Scientist: The surface this nanobody covers is a patch of strands and loops, with several hydrophobic side chains and a couple of lysines. It belongs to YqfC, a sporulation protein from Bacillales.

Target sequence: MRTSLSRRLRQAVANLMEIPKDAILDLPRITIIGGLQLYVENHKGIVEFTDHRLRLALNQGEMIILGKHLVVKSIFSKEILIEGEIDGIQYVH

Starting nanobody, numbered sequentially along its chain: QVQLQESGGGLVQPGGSLRLSCAASGSVSSILLMGWYRQPPGKQREWVATITRDGSTDYADSVKGRFAISRDNAKNTVYLQMNDLKPEDTAVYYCNAVMSTGISWGQGTQVTVSS

The two are predicted to dock like this:
Amino acid sequence: MRTSLSRRLRQAVANLMEIPKDAILDLPRITIIGGLQLYVENHKGIVEFTDHRLRLALNQGEMIILGKHLVVKSIFSKEILIEGEIDGIQYVH
Amino acid sequence: QVQLQESGGGLVQPGGSLRLSCAASGSVSSILLMGWYRQPPGKQREWVATITRDGSTDYADSVKGRFAISRDNAKNTVYLQMNDLKPEDTAVYYCNAVMSTGISWGQGTQVTVSS
């Protein structure tokens, strides 16, 4: 599913918006798994982190993840996997 | 329980260089990632650079090619080498450290780029 459909969708969006295809891979992406895990790709830094709030910098604006018992399970230069009860996601411009 | 202390800020002319230091103490083995941020006068704090436990680095577009983040594990210290400084780099620079359950911030060090 993700390999073929996701590739086609990204291609279609890039063509419609006239975005260079190599730039679309650099967009922030968020994946929520069962309301208990949240995975963010291509963020631009961690600004705030408590057991109930995670604030991430993005290319444009910020993302605020609200929840309970938030913990980092895995972290890389541009990727972060969070566990906890995910209550909400807000974008701030 | 990670404490961070920044140093190395100051007044420098455009085109000049500074090296900032961020010394970590306390439960330093719990640190997953460290980074540099800055708050220009009258603006919100913005991300500058990140270094992971395994040594991978990343930078904001506005500083790529001019700034370099590095780490000395023996001293538990992260550095920000800032070259070709411009007036828009004027800010209070903050270091942070991310643990699995939270984040620690330093108190900041002022960098002023002015003739």

Colleague: The patch spans target residues Lys44 to Phe49 and Leu70 to Lys78. Every structure and outcome we discuss is a computed prediction, and none is measured.

Scientist: Take L32I/S56D/D58Y/G102S. Binder Leu32 rests on target Val72 and Ile75, Ser56 grazes target Ser77, Asp58 forms a salt bridge with target Lys78, and Gly102 brushes target Phe49. Is binding lost?

Colleague: Yes, predicted binding declines sharply, with no reliable pose. Losing the salt bridge may contribute, but four simultaneous substitutions obscure the cause.

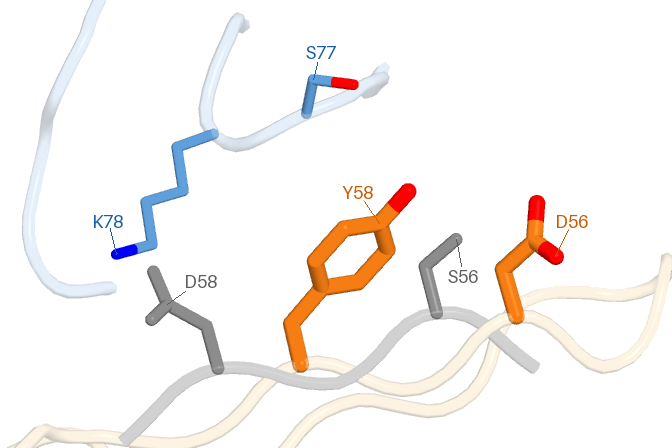
D58Y and S56D near target Ser77 and Lys78, with old side chains gray, new ones orange and target residues blue. These views use one predicted model apiece and draw its polar contacts as dashes; only those that persist from model to model count as bonds in the text.

Scientist: How does D58L alone, replacing that partner of target Lys78, compare with the running best?

Colleague: Its predicted affinity falls far short, and again no pose is dependable. Leucine is about aspartate's size but uncharged, so the charge pairing probably matters.

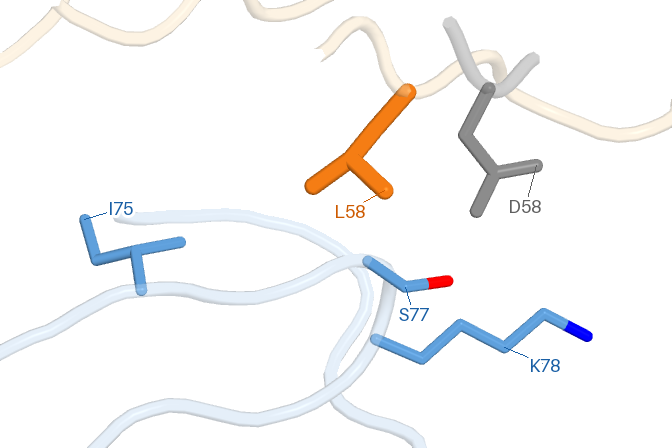
D58L beside target Ile75, Ser77 and Lys78.

Scientist: Binder Leu33 touches target Ile75, Met34 has no lasting contact, Ser100 pairs backbones with target Val72, and Ile103 lies against target Ile46 and Phe49. Is binding worse or better with L33E/M34V/S100R/I103A?

Colleague: Neither; it is predicted to be about unchanged, so the starting design stays. Glu33 still touches Ile75, and Arg100 keeps the pairing and adds a hydrogen bond to Val72's backbone. Ala103 trades its packing for a backbone bond with Phe49. Gains and losses may cancel.

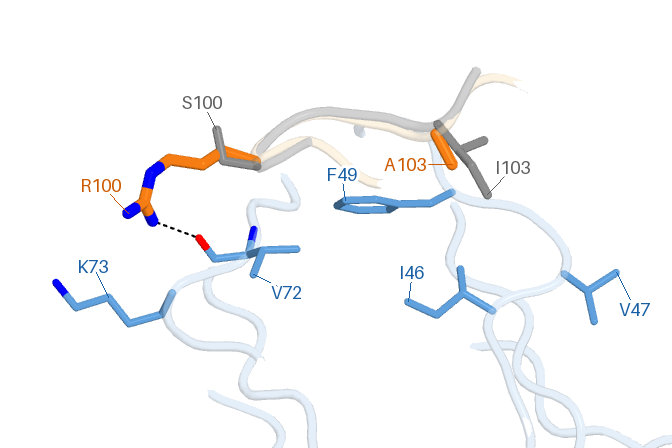
S100R and I103A with target Ile46, Phe49 and Val72.

Scientist: In CDR2, binder Ser56 only skims target Ser77. Is S56Y a tighter or a looser binder?

Colleague: Tighter, by prediction, and it becomes the running best. The tyrosine reaches target Phe76, plausibly covering hydrophobic surface that serine is too small to reach.

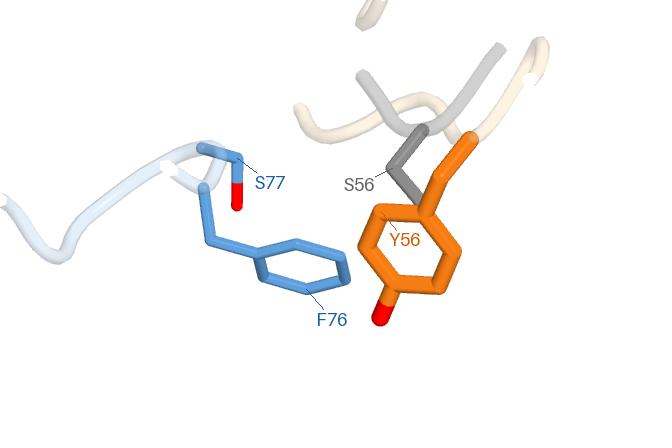
S56Y with target Phe76 and Ser77.

Scientist: Neighboring Thr57 makes no consistent target contact. Is binding lost with T57I?

Colleague: Yes, computed binding declines. Isoleucine makes no steady contact either, but binder Thr50 and Asp58 lose their hold on target Ser77. The substitution may shift this part of CDR2.

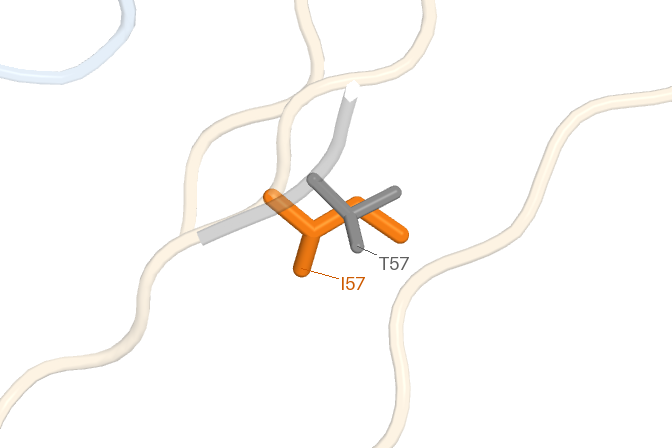
T57I, with no target residue near enough to draw.

Scientist: How does L33T, at the CDR1 leucine touching target Ile75, compare with the running best?

Colleague: It falls short in predicted affinity. Threonine still touches Ile75, and binder Val98 gains target Phe49. However, binder Trp47 loses target Gly45, and contacts with target Ser77 thin out, suggesting that the nanobody sits a little differently.

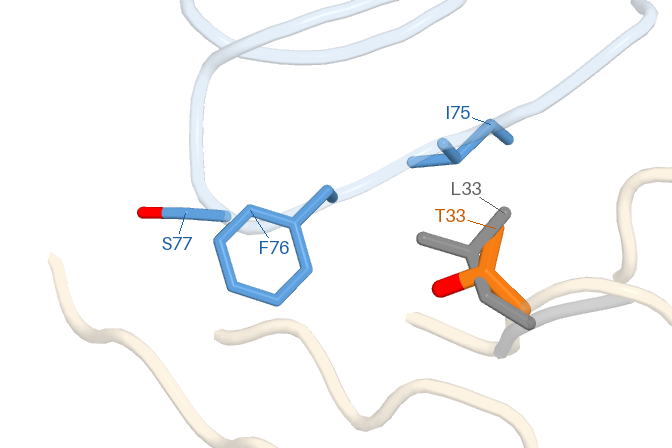
L33T near target Ile75, Phe76 and Ser77.

Scientist: Binder Asn96, in CDR3, hydrogen-bonds to the backbone of target Ile46. Is binding worse or better with N96I?

Colleague: Far worse in the prediction, with no trustworthy pose. Isoleucine's side chain cannot hydrogen-bond, which probably leaves that backbone group without a partner.

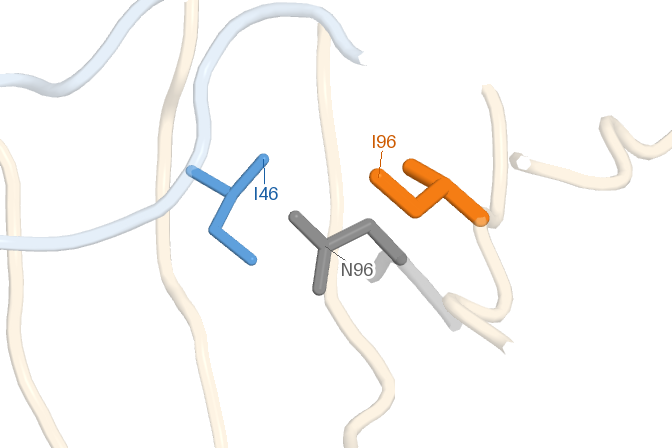
N96I beside target Ile46.

Scientist: Consider L33T/D54E/S100K/I103L. Binder Leu33 touches target Ile75, Asp54 has no regular contact, Ser100 pairs with target Val72, and Ile103 covers target Ile46, Glu48 and Phe49. Tighter or looser?

Colleague: Predicted to be tighter, so all four carry forward. Thr33 and Lys100 keep the old contacts, and Glu54 has none. Leu103 keeps the packing and adds a backbone bond with Phe49. Binder Thr101 gains target Val71, while Asp58 loses its packing against target Lys78. A better seated CDR3 could explain the gain, but no single substitution can be credited, and L33T alone is unfavorable in the earlier step.

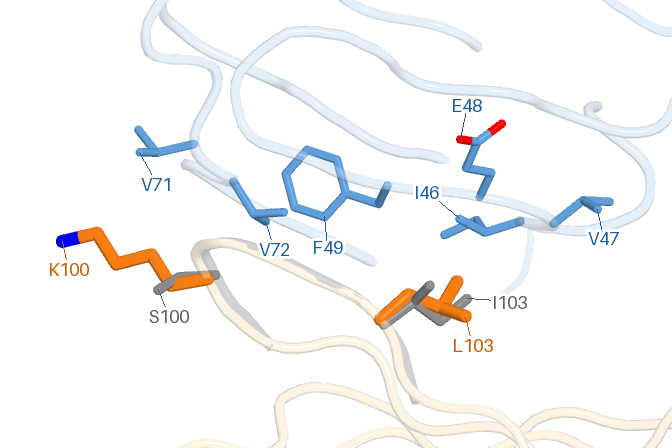
I103L and S100K with target Ile46, Glu48, Phe49, Val71 and Val72.

Scientist: In this running best, binder Tyr56 and Thr57 lack steady contacts, Lys100 pairs with target Val72, and Leu103 has that packing and backbone bond. Is binding lost with Y56S/T57I/K100S/L103M?

Colleague: Yes, predicted binding drops steeply. Ser56 grazes target Ser77, Ile57 has no steady contact, and Ser100 still bonds to Val72. Met103 lies along target Ile46 through Phe49 but lacks the backbone bond, and binder Thr50 loses Ser77. That lost bond and T57I, unfavorable alone, are both suspects.

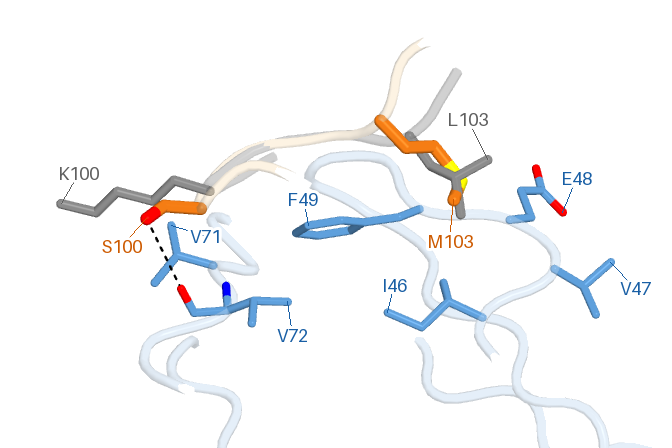
L103M and K100S with target Ile46 through Phe49, Val71 and Val72.

Scientist: Binder Gly102 just brushes target Phe49. How does G102S compare?

Colleague: It closely matches the running best in predicted affinity and is not kept. Serine makes the same glancing contact, so a small side chain seems to fit without adding anything.

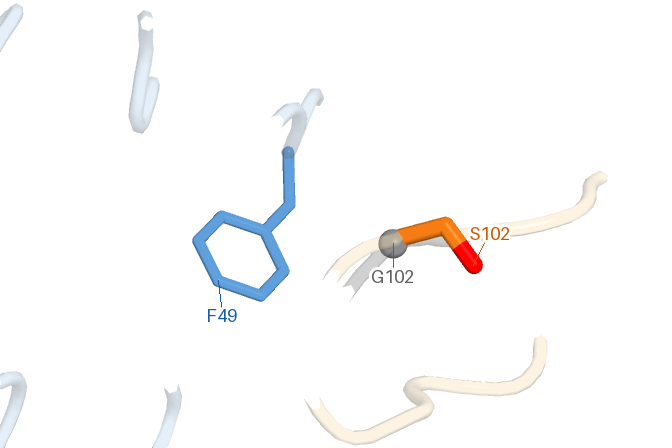
G102S beside target Phe49.

Scientist: Binder Met34, in CDR1, has no persistent target contact. Is binding worse or better with M34V?

Colleague: Better, as modelled, and this becomes the running best. Valine has no steady contact either, so the interface does not explain it. This position usually points into a nanobody's core and might influence how CDR1 sits.

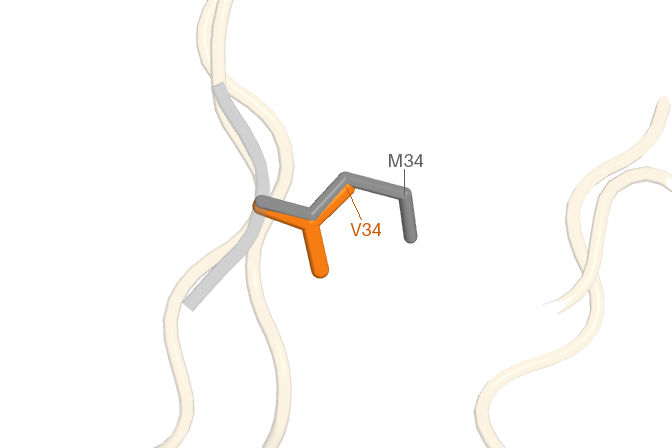
M34V, with no target residue within drawing range.

Scientist: Binder Asp58 engages target Ser77 and Lys78, Thr101 touches target Val71, Gly102 skims target Phe49, and Leu103 spans target Ile46 through Phe49. Is D58T/T101V/G102R/L103D tighter or looser?

Colleague: Much looser by prediction, with no credible pose. The salt bridge cannot form, and aspartate at 103 would put a charge on a largely hydrophobic patch near target Glu48. Either could hurt, as could the other substitutions.

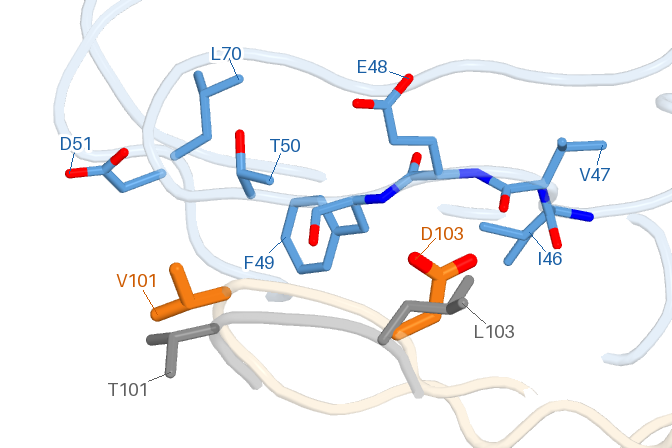
L103D and T101V, laid onto the earlier design's pose, with target Ile46 through Phe49 and Leu70.

Scientist: Is binding lost with N96R, replacing the asparagine bonded to target Ile46's backbone?

Colleague: Yes, computed binding falls heavily, and the pose is uncertain. Arginine can donate hydrogen bonds but is long and charged. Taken with the isoleucine result, this suggests that the site needs a compact polar group.

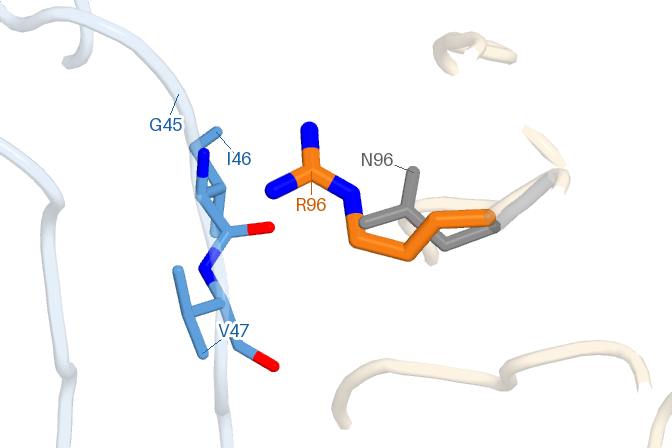
N96R, laid onto the earlier design's pose, with target Gly45, Ile46 and Val47.

Scientist: Binder Lys100 pairs backbones with target Val72. How does K100T compare with the running best?

Colleague: It falls far short in predicted affinity. The pairing survives and binder Tyr37 gains target Val47, but Thr101 loses target Val71, Thr50 leaves target Ser77, and Asp58 loses its hydrogen bond there. Serine, arginine and lysine all appear in designs that hold up, so threonine's branching next to the backbone may be what disturbs the fit.

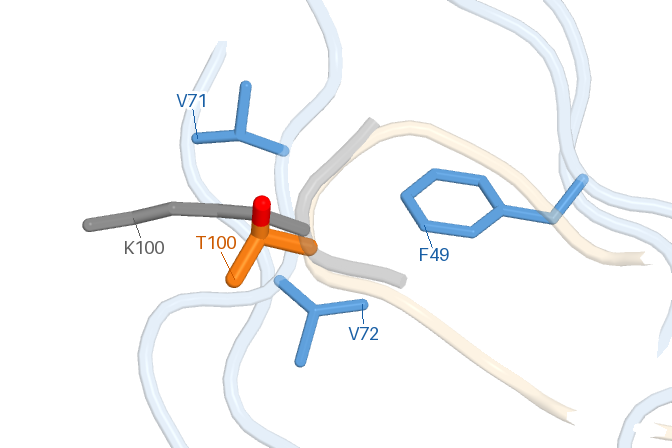
K100T with target Phe49, Val71 and Val72.

Scientist: Binder Asp58 hydrogen-bonds to target Ser77 and forms its salt bridge with Lys78. Is binding worse or better with D58S?

Colleague: It is expected to be much worse. Serine still touches Lys78 but makes neither bond. Since leucine also fares badly, the carboxylate appears to be what counts.

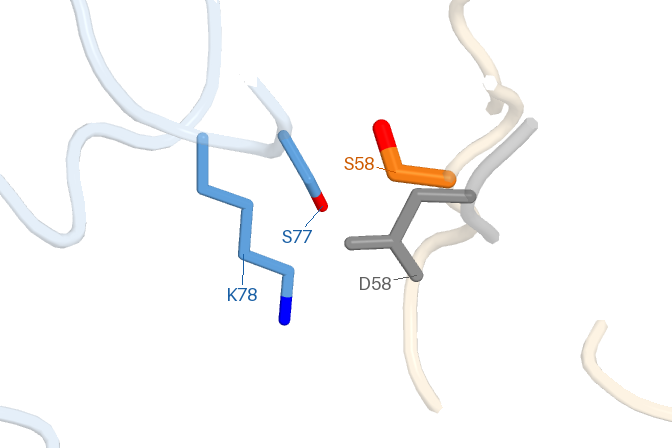
D58S with target Ser77 and Lys78.

Scientist: Binder Thr52, in CDR2, rests on target Phe76. Is T52W tighter or looser?

Colleague: Far looser in the prediction. Tryptophan contacts target Ile75 and Ser77 instead, while binder Tyr37 and Trp47 lose target Gly45 and Thr50 loses Ser77. The large ring probably pushes the nanobody out of position.

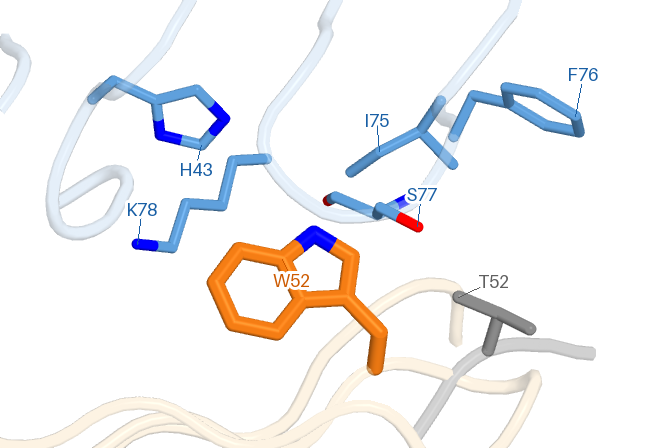
T52W with target Ile75, Phe76, Ser77 and Lys78.

Scientist: Which design is best overall?

Colleague: The one carrying L33T/M34V/D54E/S56Y/S100K/I103L. It is predicted to bind far better than the start, with moderate confidence in its interface.

Final sequence: QVQLQESGGGLVQPGGSLRLSCAASGSVSSILTVGWYRQPPGKQREWVATITREGYTDYADSVKGRFAISRDNAKNTVYLQMNDLKPEDTAVYYCNAVMKTGLSWGQGTQVTVSS

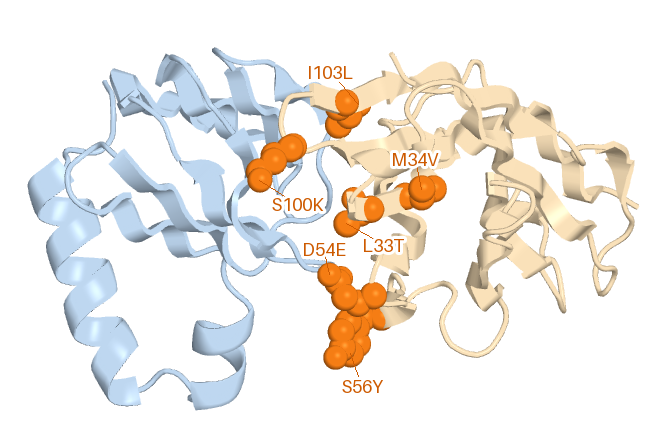
The whole final complex, with the target pale blue, the binder pale orange and the side chains that differ from the start as orange spheres.

Scientist: What does this target want from a binder?

Colleague: The predictions favor aspartate at binder position 58, facing target Ser77 and Lys78, and asparagine at 96, facing target Ile46's backbone. They favor a CDR3 that pairs backbones with target Val72 and Phe49, with lysine rather than threonine at 100 and leucine packing at 103. Around these, binder Leu32, Thr33 and Val98 cover target Ile75, while framework Tyr37, Trp47 and Trp105 hold target Lys44 to Val47. Tyrosine at 56 and valine at 34 each help in the predictions, though neither has a steady target contact in the final design. Avoid removing the charge at 58, putting a hydrophobic or long side chain at 96, adding a large ring at 52, or placing isoleucine at 57.